A tryptophan on a β-strand is the most distinctive residue of this site on the Rho-binding antiterminator from Cytophagales. The binder is a helical miniprotein of 92 residues. Every structure and effect here is predicted, with no binding measurements behind it.

Target: MYMTTSAYTPISCTFHGYLESWMKQQQACKIRYRQDDGSSVQVSSRIIDLFSWQGAEYLLMEKGQLIRLERLESVNDTSSLGLEI

Starting binder: NREIEGMVRAGARLADRFISENKDPAEYAEGVTEFFLFMQEQLKEFAKSELLRNVIAALEAFRNVSVGDLREKIEALLAKMRNYLREEEAKQ

The two are predicted to dock like this:
């Protein structure tokens, strides 16, 4: 049986690949993301897991913080669009 | 469903990383609490008894290495999750 969702994310496939690589290496990442109020914050954290839920993808940070991938602006100076900053 | 399994895996990885690396529970109290509250809300309406048991097991592992305020918050979450399990099992 094939279940399809509109799993297209706003971030590039290349950037998603970088996230998976940094997670696998247990590398501390410089993560910049947009908060609910529209402001941006930057933290240093390792990525614990990436998972999908109800059409969105989530990044779980080392201290338990959960970020939707669509809110990511850059990780390790790489833009979420797959271009270096 | 399979997405629920991904969430449970993420929680298990968090707990395993926390235990294996001797992390300071006080630094993790807020984030861990928020993540497991998120899981609780998602699992409340969709989880089967088997998945609820998996979440409870992950929380127990995390509770066992926690102290102070974090431990108290995890105990409260466990109480809620155990109630959900009892209710789900009581339906049949």
């Amino acid at each position: 049986m094939y279940m399809t969702t509109s799993a297209y994310t706003p971030i590039s496939c290349t950037f998603h690949g970088y996230l998976e690589s940094w997670m696998k290496q247990q590398q501390a990442c410089k993560i910049r993301y947009r908060q609910d109020d529209g402001s941006s914050v930057q933290v240093s954290s390792r990525i614990i897991d990436l998972f999908s839920w109800q059409g969105a993808e989530y990044l779980l940070m080392e201290k338990g913080q959960l970020i939707r991938l669509e809110r990511l602006e850059s990780v390790n100076d790489t833009s979420s669009l797959g271009l270096e900053i | 469903n399979r997405e629920i399994e991904g969430m449970v895996r993420a929680g298990a990885r968090l707990a395993d990383r926390f235990i294996s690396e001797n992390k300071d529970p006080a630094e993790y109290a807020e984030g861990v609490t928020e993540f497991f509250l998120f899981m609780q809300e998602q699992l409340k309406e969709f989880a089967k008894s088997e998945l609820l048991r998996n979440v409870i097991a992950a929380l127990e592992a995390f509770r066992n290495v926690s102290v102070g305020d974090l431990r108290e918050k995890i105990e409260a979450l466990l109480a809620k999750m155990r109630n959900y399990l009892r209710e789900e099992e009581a339906k049949q």

Binder helices 1 and 2 lie across the target's W53, the hydrophobic F51, L60 and L66, and the charged R46, D49, E62 and K63. Each variant is built on the incumbent, the best design so far.

## Variant 1

Helix 1 takes I to V at position 4, R to Y at 9, R to N at 13 and E to W at 21. Predicted affinity falls sharply, and the binder cannot be placed reliably. The incumbent's R9 and R13 form salt bridges with target D49, and its E21 with target R46. Losing those charges probably outweighs trimming I4, which rests on target W53.

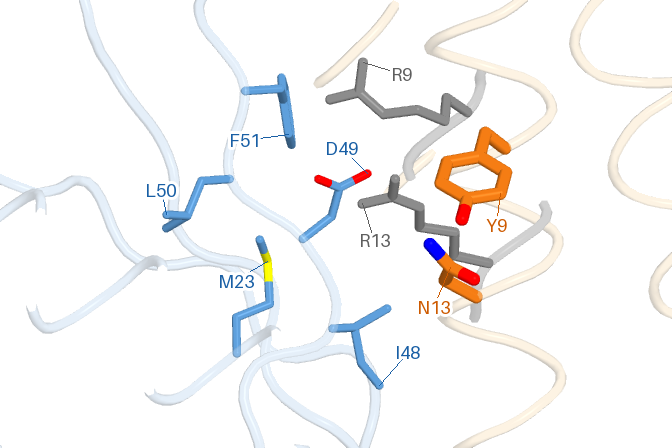
R to Y at 9 and R to N at 13, overlaid on the earlier pose near target D49, with old side chains gray, new ones orange and target residues blue. Throughout, dashed lines are the polar contacts of just the one model drawn; the discussion ignores those that don't recur across predictions.

## Variant 2

With G to Q at position 31 and Q to M at 42, both in helix 2, the design ranks far worse. Its pose is uncertain. G31 just grazes the target's K63 to Q65, where a side chain may not fit, and methionine cannot replace Q42's hydrogen bond to target W53.

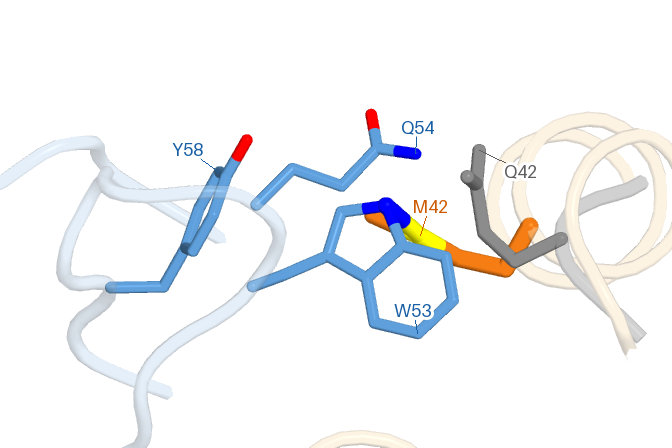
Q to M at 42, with target W53, Q54 and Y58.

## Variant 3

G to Q at position 31, paired with A to N at 76, is expected to hurt. Again no dependable pose emerges. A76, in helix 4, has no stable target contact, so suspicion falls on the glutamine.

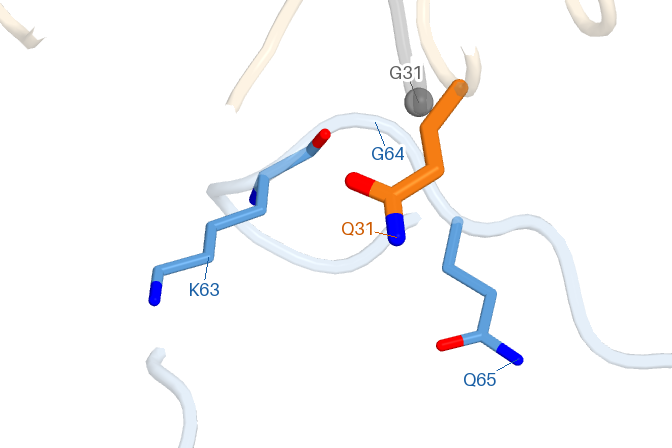
G to Q at 31, with target K63, G64 and Q65.

## Variant 4

E to K at position 3, alone, ranks worse. The pose becomes unreliable. In helix 1, E3 lies against target S52 and W53 and hydrogen-bonds to the Q54 backbone. Its carboxylate can accept a bond from a backbone amide, which lysine's side chain cannot, a plausible reason for the loss.

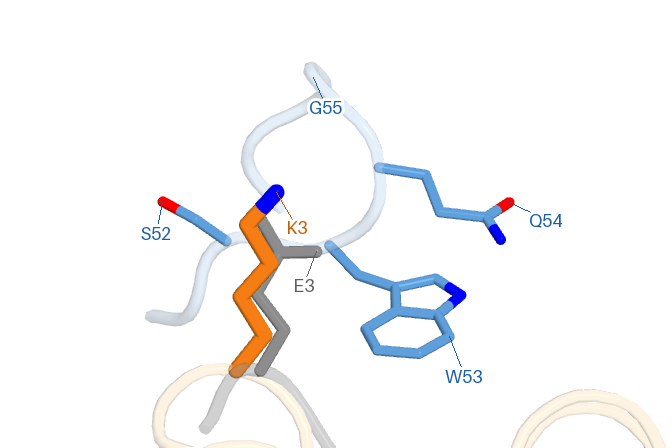
E to K at 3, with target S52, W53 and Q54.

## Variant 5

Y to F at position 28 and F to Y at 38, both in helix 2, are expected to hurt badly. No trustworthy pose remains. One hydroxyl leaves the ring beside target E62 and K63, while another appears among target F51, Y58 and L66, where burying it could be costly.

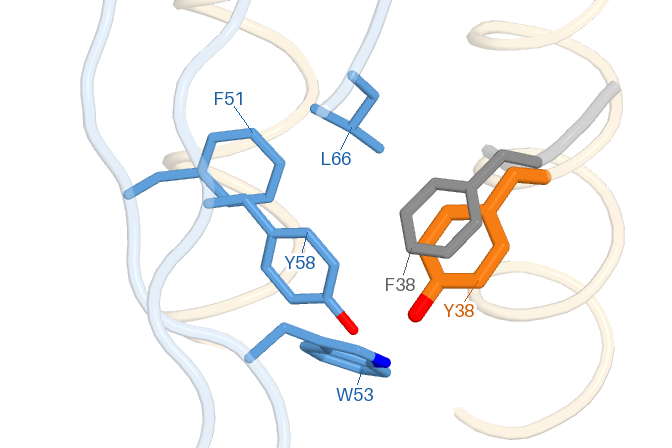
F to Y at 38, overlaid on the earlier pose near target F51, Y58 and L66.

## Variant 6

Combining E to Y at position 3, R to W at 13, E to Q at 21 and F to Y at 38 ranks far worse. Placement is uncertain. The charges facing target D49 from position 13 and R46 from 21 disappear, along with E3's carboxylate, so the hydroxyl at 38 cannot be judged separately.

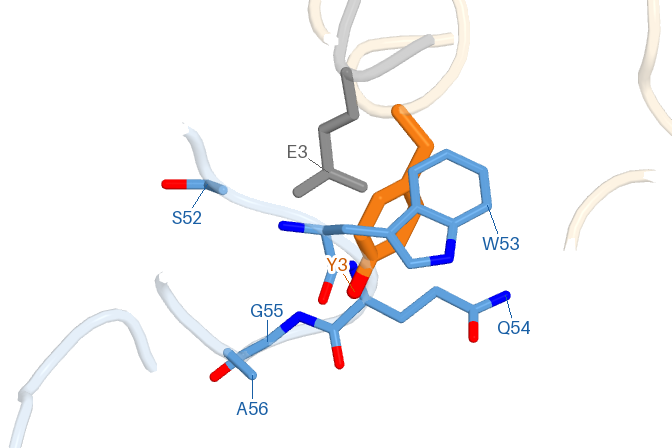
E to Y at 3, overlaid on the earlier pose near target W53 and Q54.

## Variant 7

Predicted affinity rises with R to V at position 17 and V to F at 32, making this the incumbent. R17, in helix 1, lies against target I48 but brings its positive charge close to target R46. Valine hardly reaches either, so relief of repulsion may be the benefit. In helix 2, F32 only brushes target K63 and G64, as V32 does, though its share is unknown.

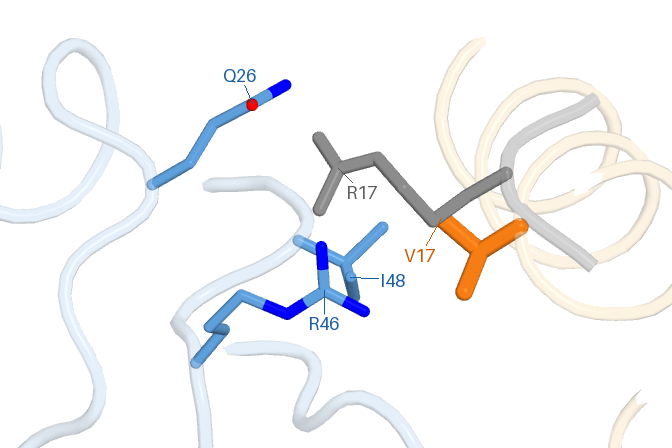
R to V at 17, with target R46 and I48.

## Variant 8

Q to R at position 40 and R to K at 63, in binder helices 2 and 3, rank worse. Neither position holds a target contact before or after, and binder A10 even gains a backbone hydrogen bond to target D49. The contacts do not explain the drop.

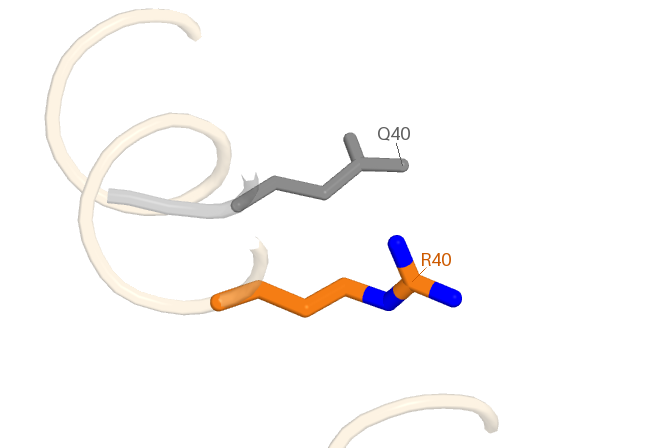
Q to R at 40, with no target residue near enough to draw.

## Variant 9

G to I at position 6, R to Y at 13, V to W at 17 and G to W at 31 send predicted affinity steeply down. The pose is unresolved. Both glycines skim the target, G6 at D49 and F51, so crowding is plausible, compounded by losing R13's partner charge for D49.

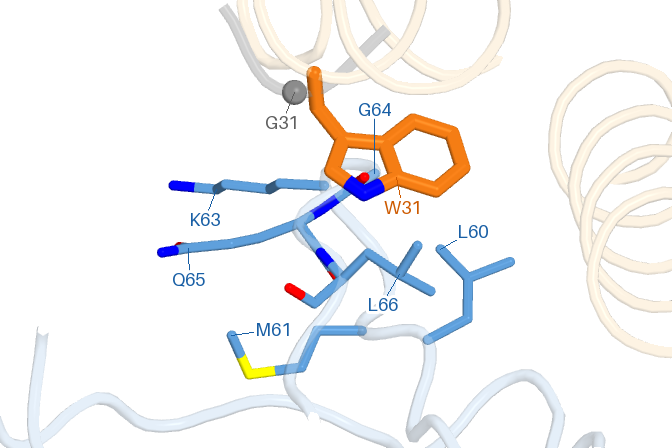
G to W at 31, overlaid on the earlier pose near target K63 to L66.

## Variant 10

E to K at position 3 with Y to M at 28 ranks far worse. There is no reliable placement. The lysine is already unfavorable alone, and methionine removes a ring that lies on target E62 and K63, where Y28 also hydrogen-bonds to the E62 backbone.

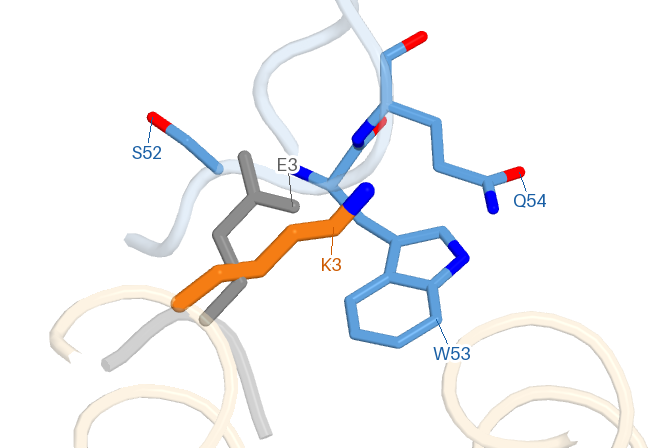
E to K at 3, overlaid on the earlier pose near target S52, W53 and Q54.

## Variant 11

R to K at position 13 and V to Q at 17 leave predicted affinity about level, and the incumbent stays. Lysine keeps the packing and salt bridge with target D49, suggesting that either positive side chain can serve. Glutamine reaches target I48 without a net gain.

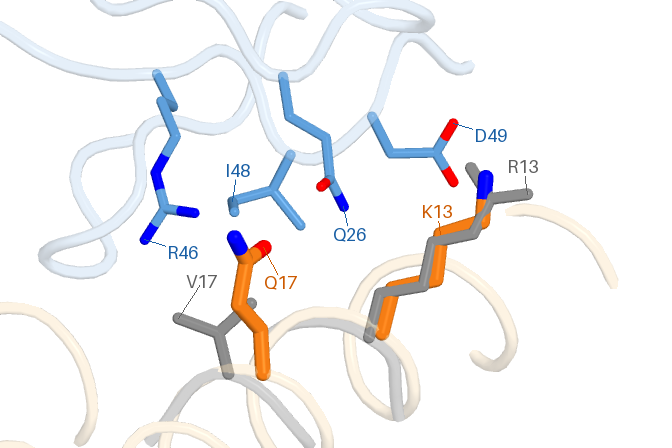
R to K at 13 and V to Q at 17, with target R46, I48 and D49.

## Variant 12

A large loss in affinity is predicted for E to D at position 3, R to K at 13, L to P at 14 and E to G at 27. The pose is doubtful. Proline likely distorts helix 1 where L14 meets target L60, E62 and G64. Glycine removes helix 2's salt bridge to target K63, and aspartate may be too short to reach Q54.

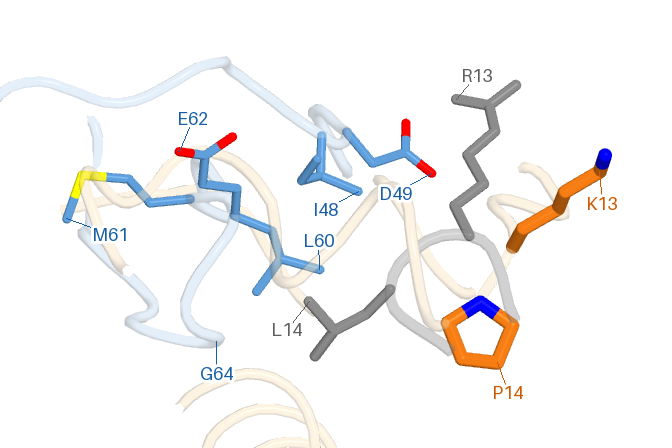
L to P at 14 and R to K at 13, overlaid on the earlier pose near target D49 and L60.

## Variant 13

Q to W at position 42 ranks far better and becomes the incumbent. Glutamine's hydrogen bond to target W53 goes, but the new indole packs against that tryptophan, and binder A10 gains a backbone hydrogen bond to target D49. This change stands alone, and suggests that broad aromatic contact is worth more here than the polar bond.

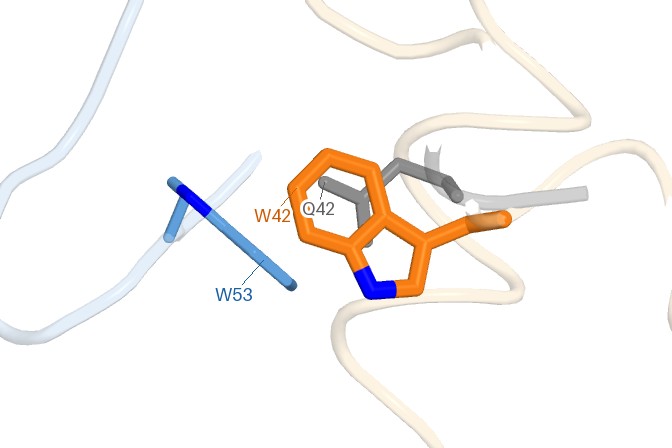
Q to W at 42 beside target W53, with the old binder overlaid on the new pose.

## Variant 14

N to D at position 1 and W to N at 42 are expected to hurt. Position 1, at the chain's start, stays clear of the target. Asparagine touches and hydrogen-bonds to target W53, and binder F38 regains target F51 and Y58, yet these apparently do not make up for the indole.

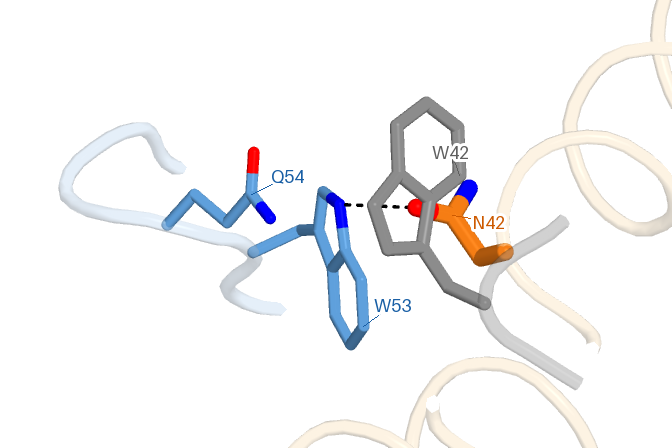
W to N at 42 beside target W53 and Q54, with the old binder overlaid on the new pose.

## Variant 15

The design ranks far worse with R to K at position 13, V to R at 17, G to E at 31 and W to N at 42. Its pose is unreliable. Likely costs accumulate: positive charge returns near target R46, position 31 grows beside target G64, and W53 loses its aromatic partner.

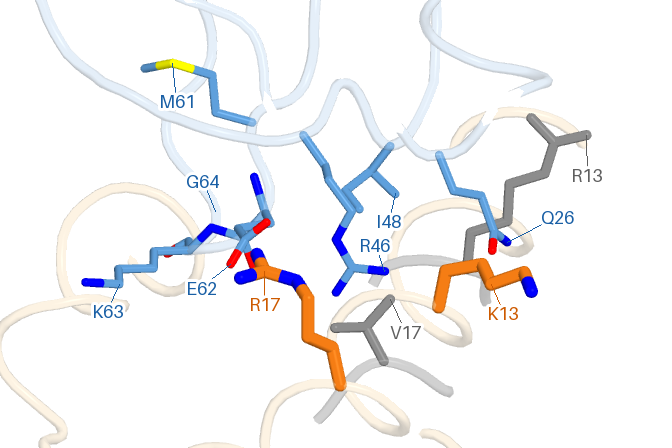
V to R at 17 and R to K at 13, overlaid on the earlier pose near target R46 and I48.

## Variant 16

E to M at position 3, R to K at 13, F to Y at 38 and W to K at 42 lower predicted affinity greatly. No clear pose survives. E3 and W42, both partners of target W53, go together, and F38's contact with target L66 acquires a polar neighbor in the new hydroxyl.

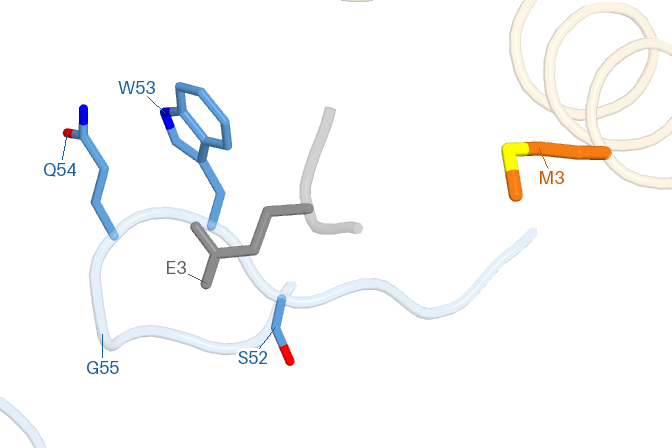
E to M at 3, overlaid on the earlier pose near target S52, W53 and Q54.

## Variant 17

E to Y at position 5, V to Q at 17, I to V at 56 and D to T at 69 are expected to help, and all carry forward. Only position 17 contacts the target, with glutamine now hydrogen-bonding to E62. Binder L14 gains target L60, while Y28 loses its packing on E62. The new bond may contribute, but Q17 brings no net gain in variant 11, and the changes in helices 1, 3 and 4 cannot be separated.

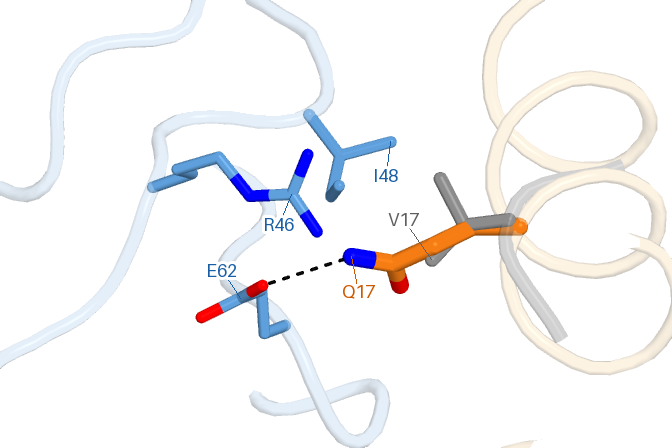
V to Q at 17, with target R46, I48 and E62.

## Variant 18

E to Q at position 34 ranks about the same, so the incumbent stays. This helix 2 position has no lasting target contact with either side chain.

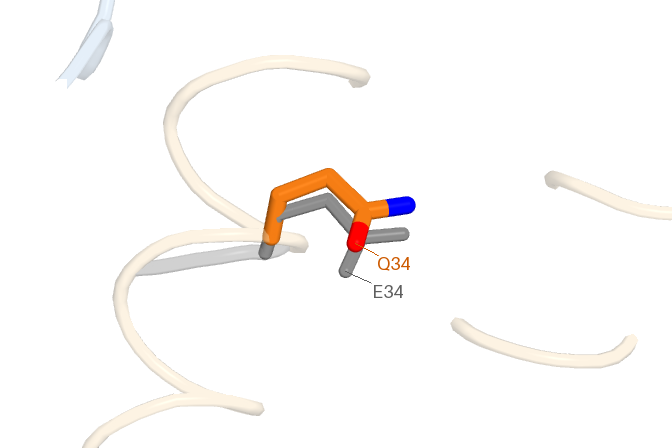
E to Q at 34, with no target residue near enough to draw.

## What the target wants

Variant 17 is the best overall, ranking far better than the start with a confidently modelled interface. It carries Y5, Q17, F32, W42, V56 and T69.

Final binder: NREIYGMVRAGARLADQFISENKDPAEYAEGFTEFFLFMQEWLKEFAKSELLRNVVAALEAFRNVSVGTLREKIEALLAKMRNYLREEEAKQ

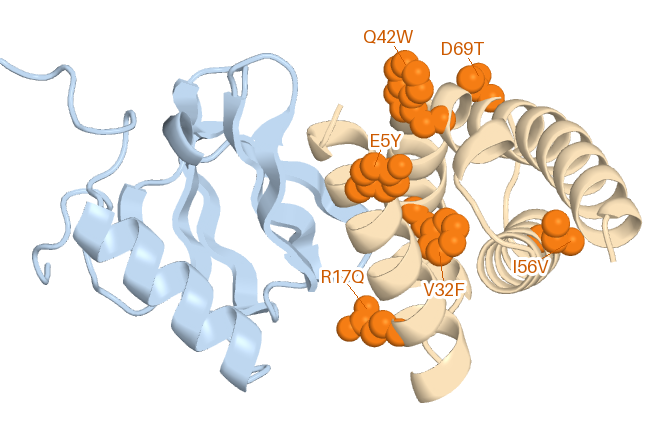
The final complex, target pale blue and binder pale orange, with side chains that differ from the start as orange spheres.

The predictions most clearly favor tryptophan at binder position 42 against target W53, and glutamate at 3 beside the Q54 backbone. Binder M7, A10, L14, F35 and F38 cover the hydrophobic F51, L60 and L66, though none is tested alone. Around them, the favored designs keep positive side chains at 9 and 13 for target D49, glutamates at 21 and 27 for R46 and K63, tyrosine at 28 against K63, and a neutral residue at 17.

The predictions disfavor lysine at 3. On weaker evidence from combined changes, they also argue against arginine at 17, replacing glycine at 31, tyrosine at 38, proline at 14 and giving up the tryptophan at 42.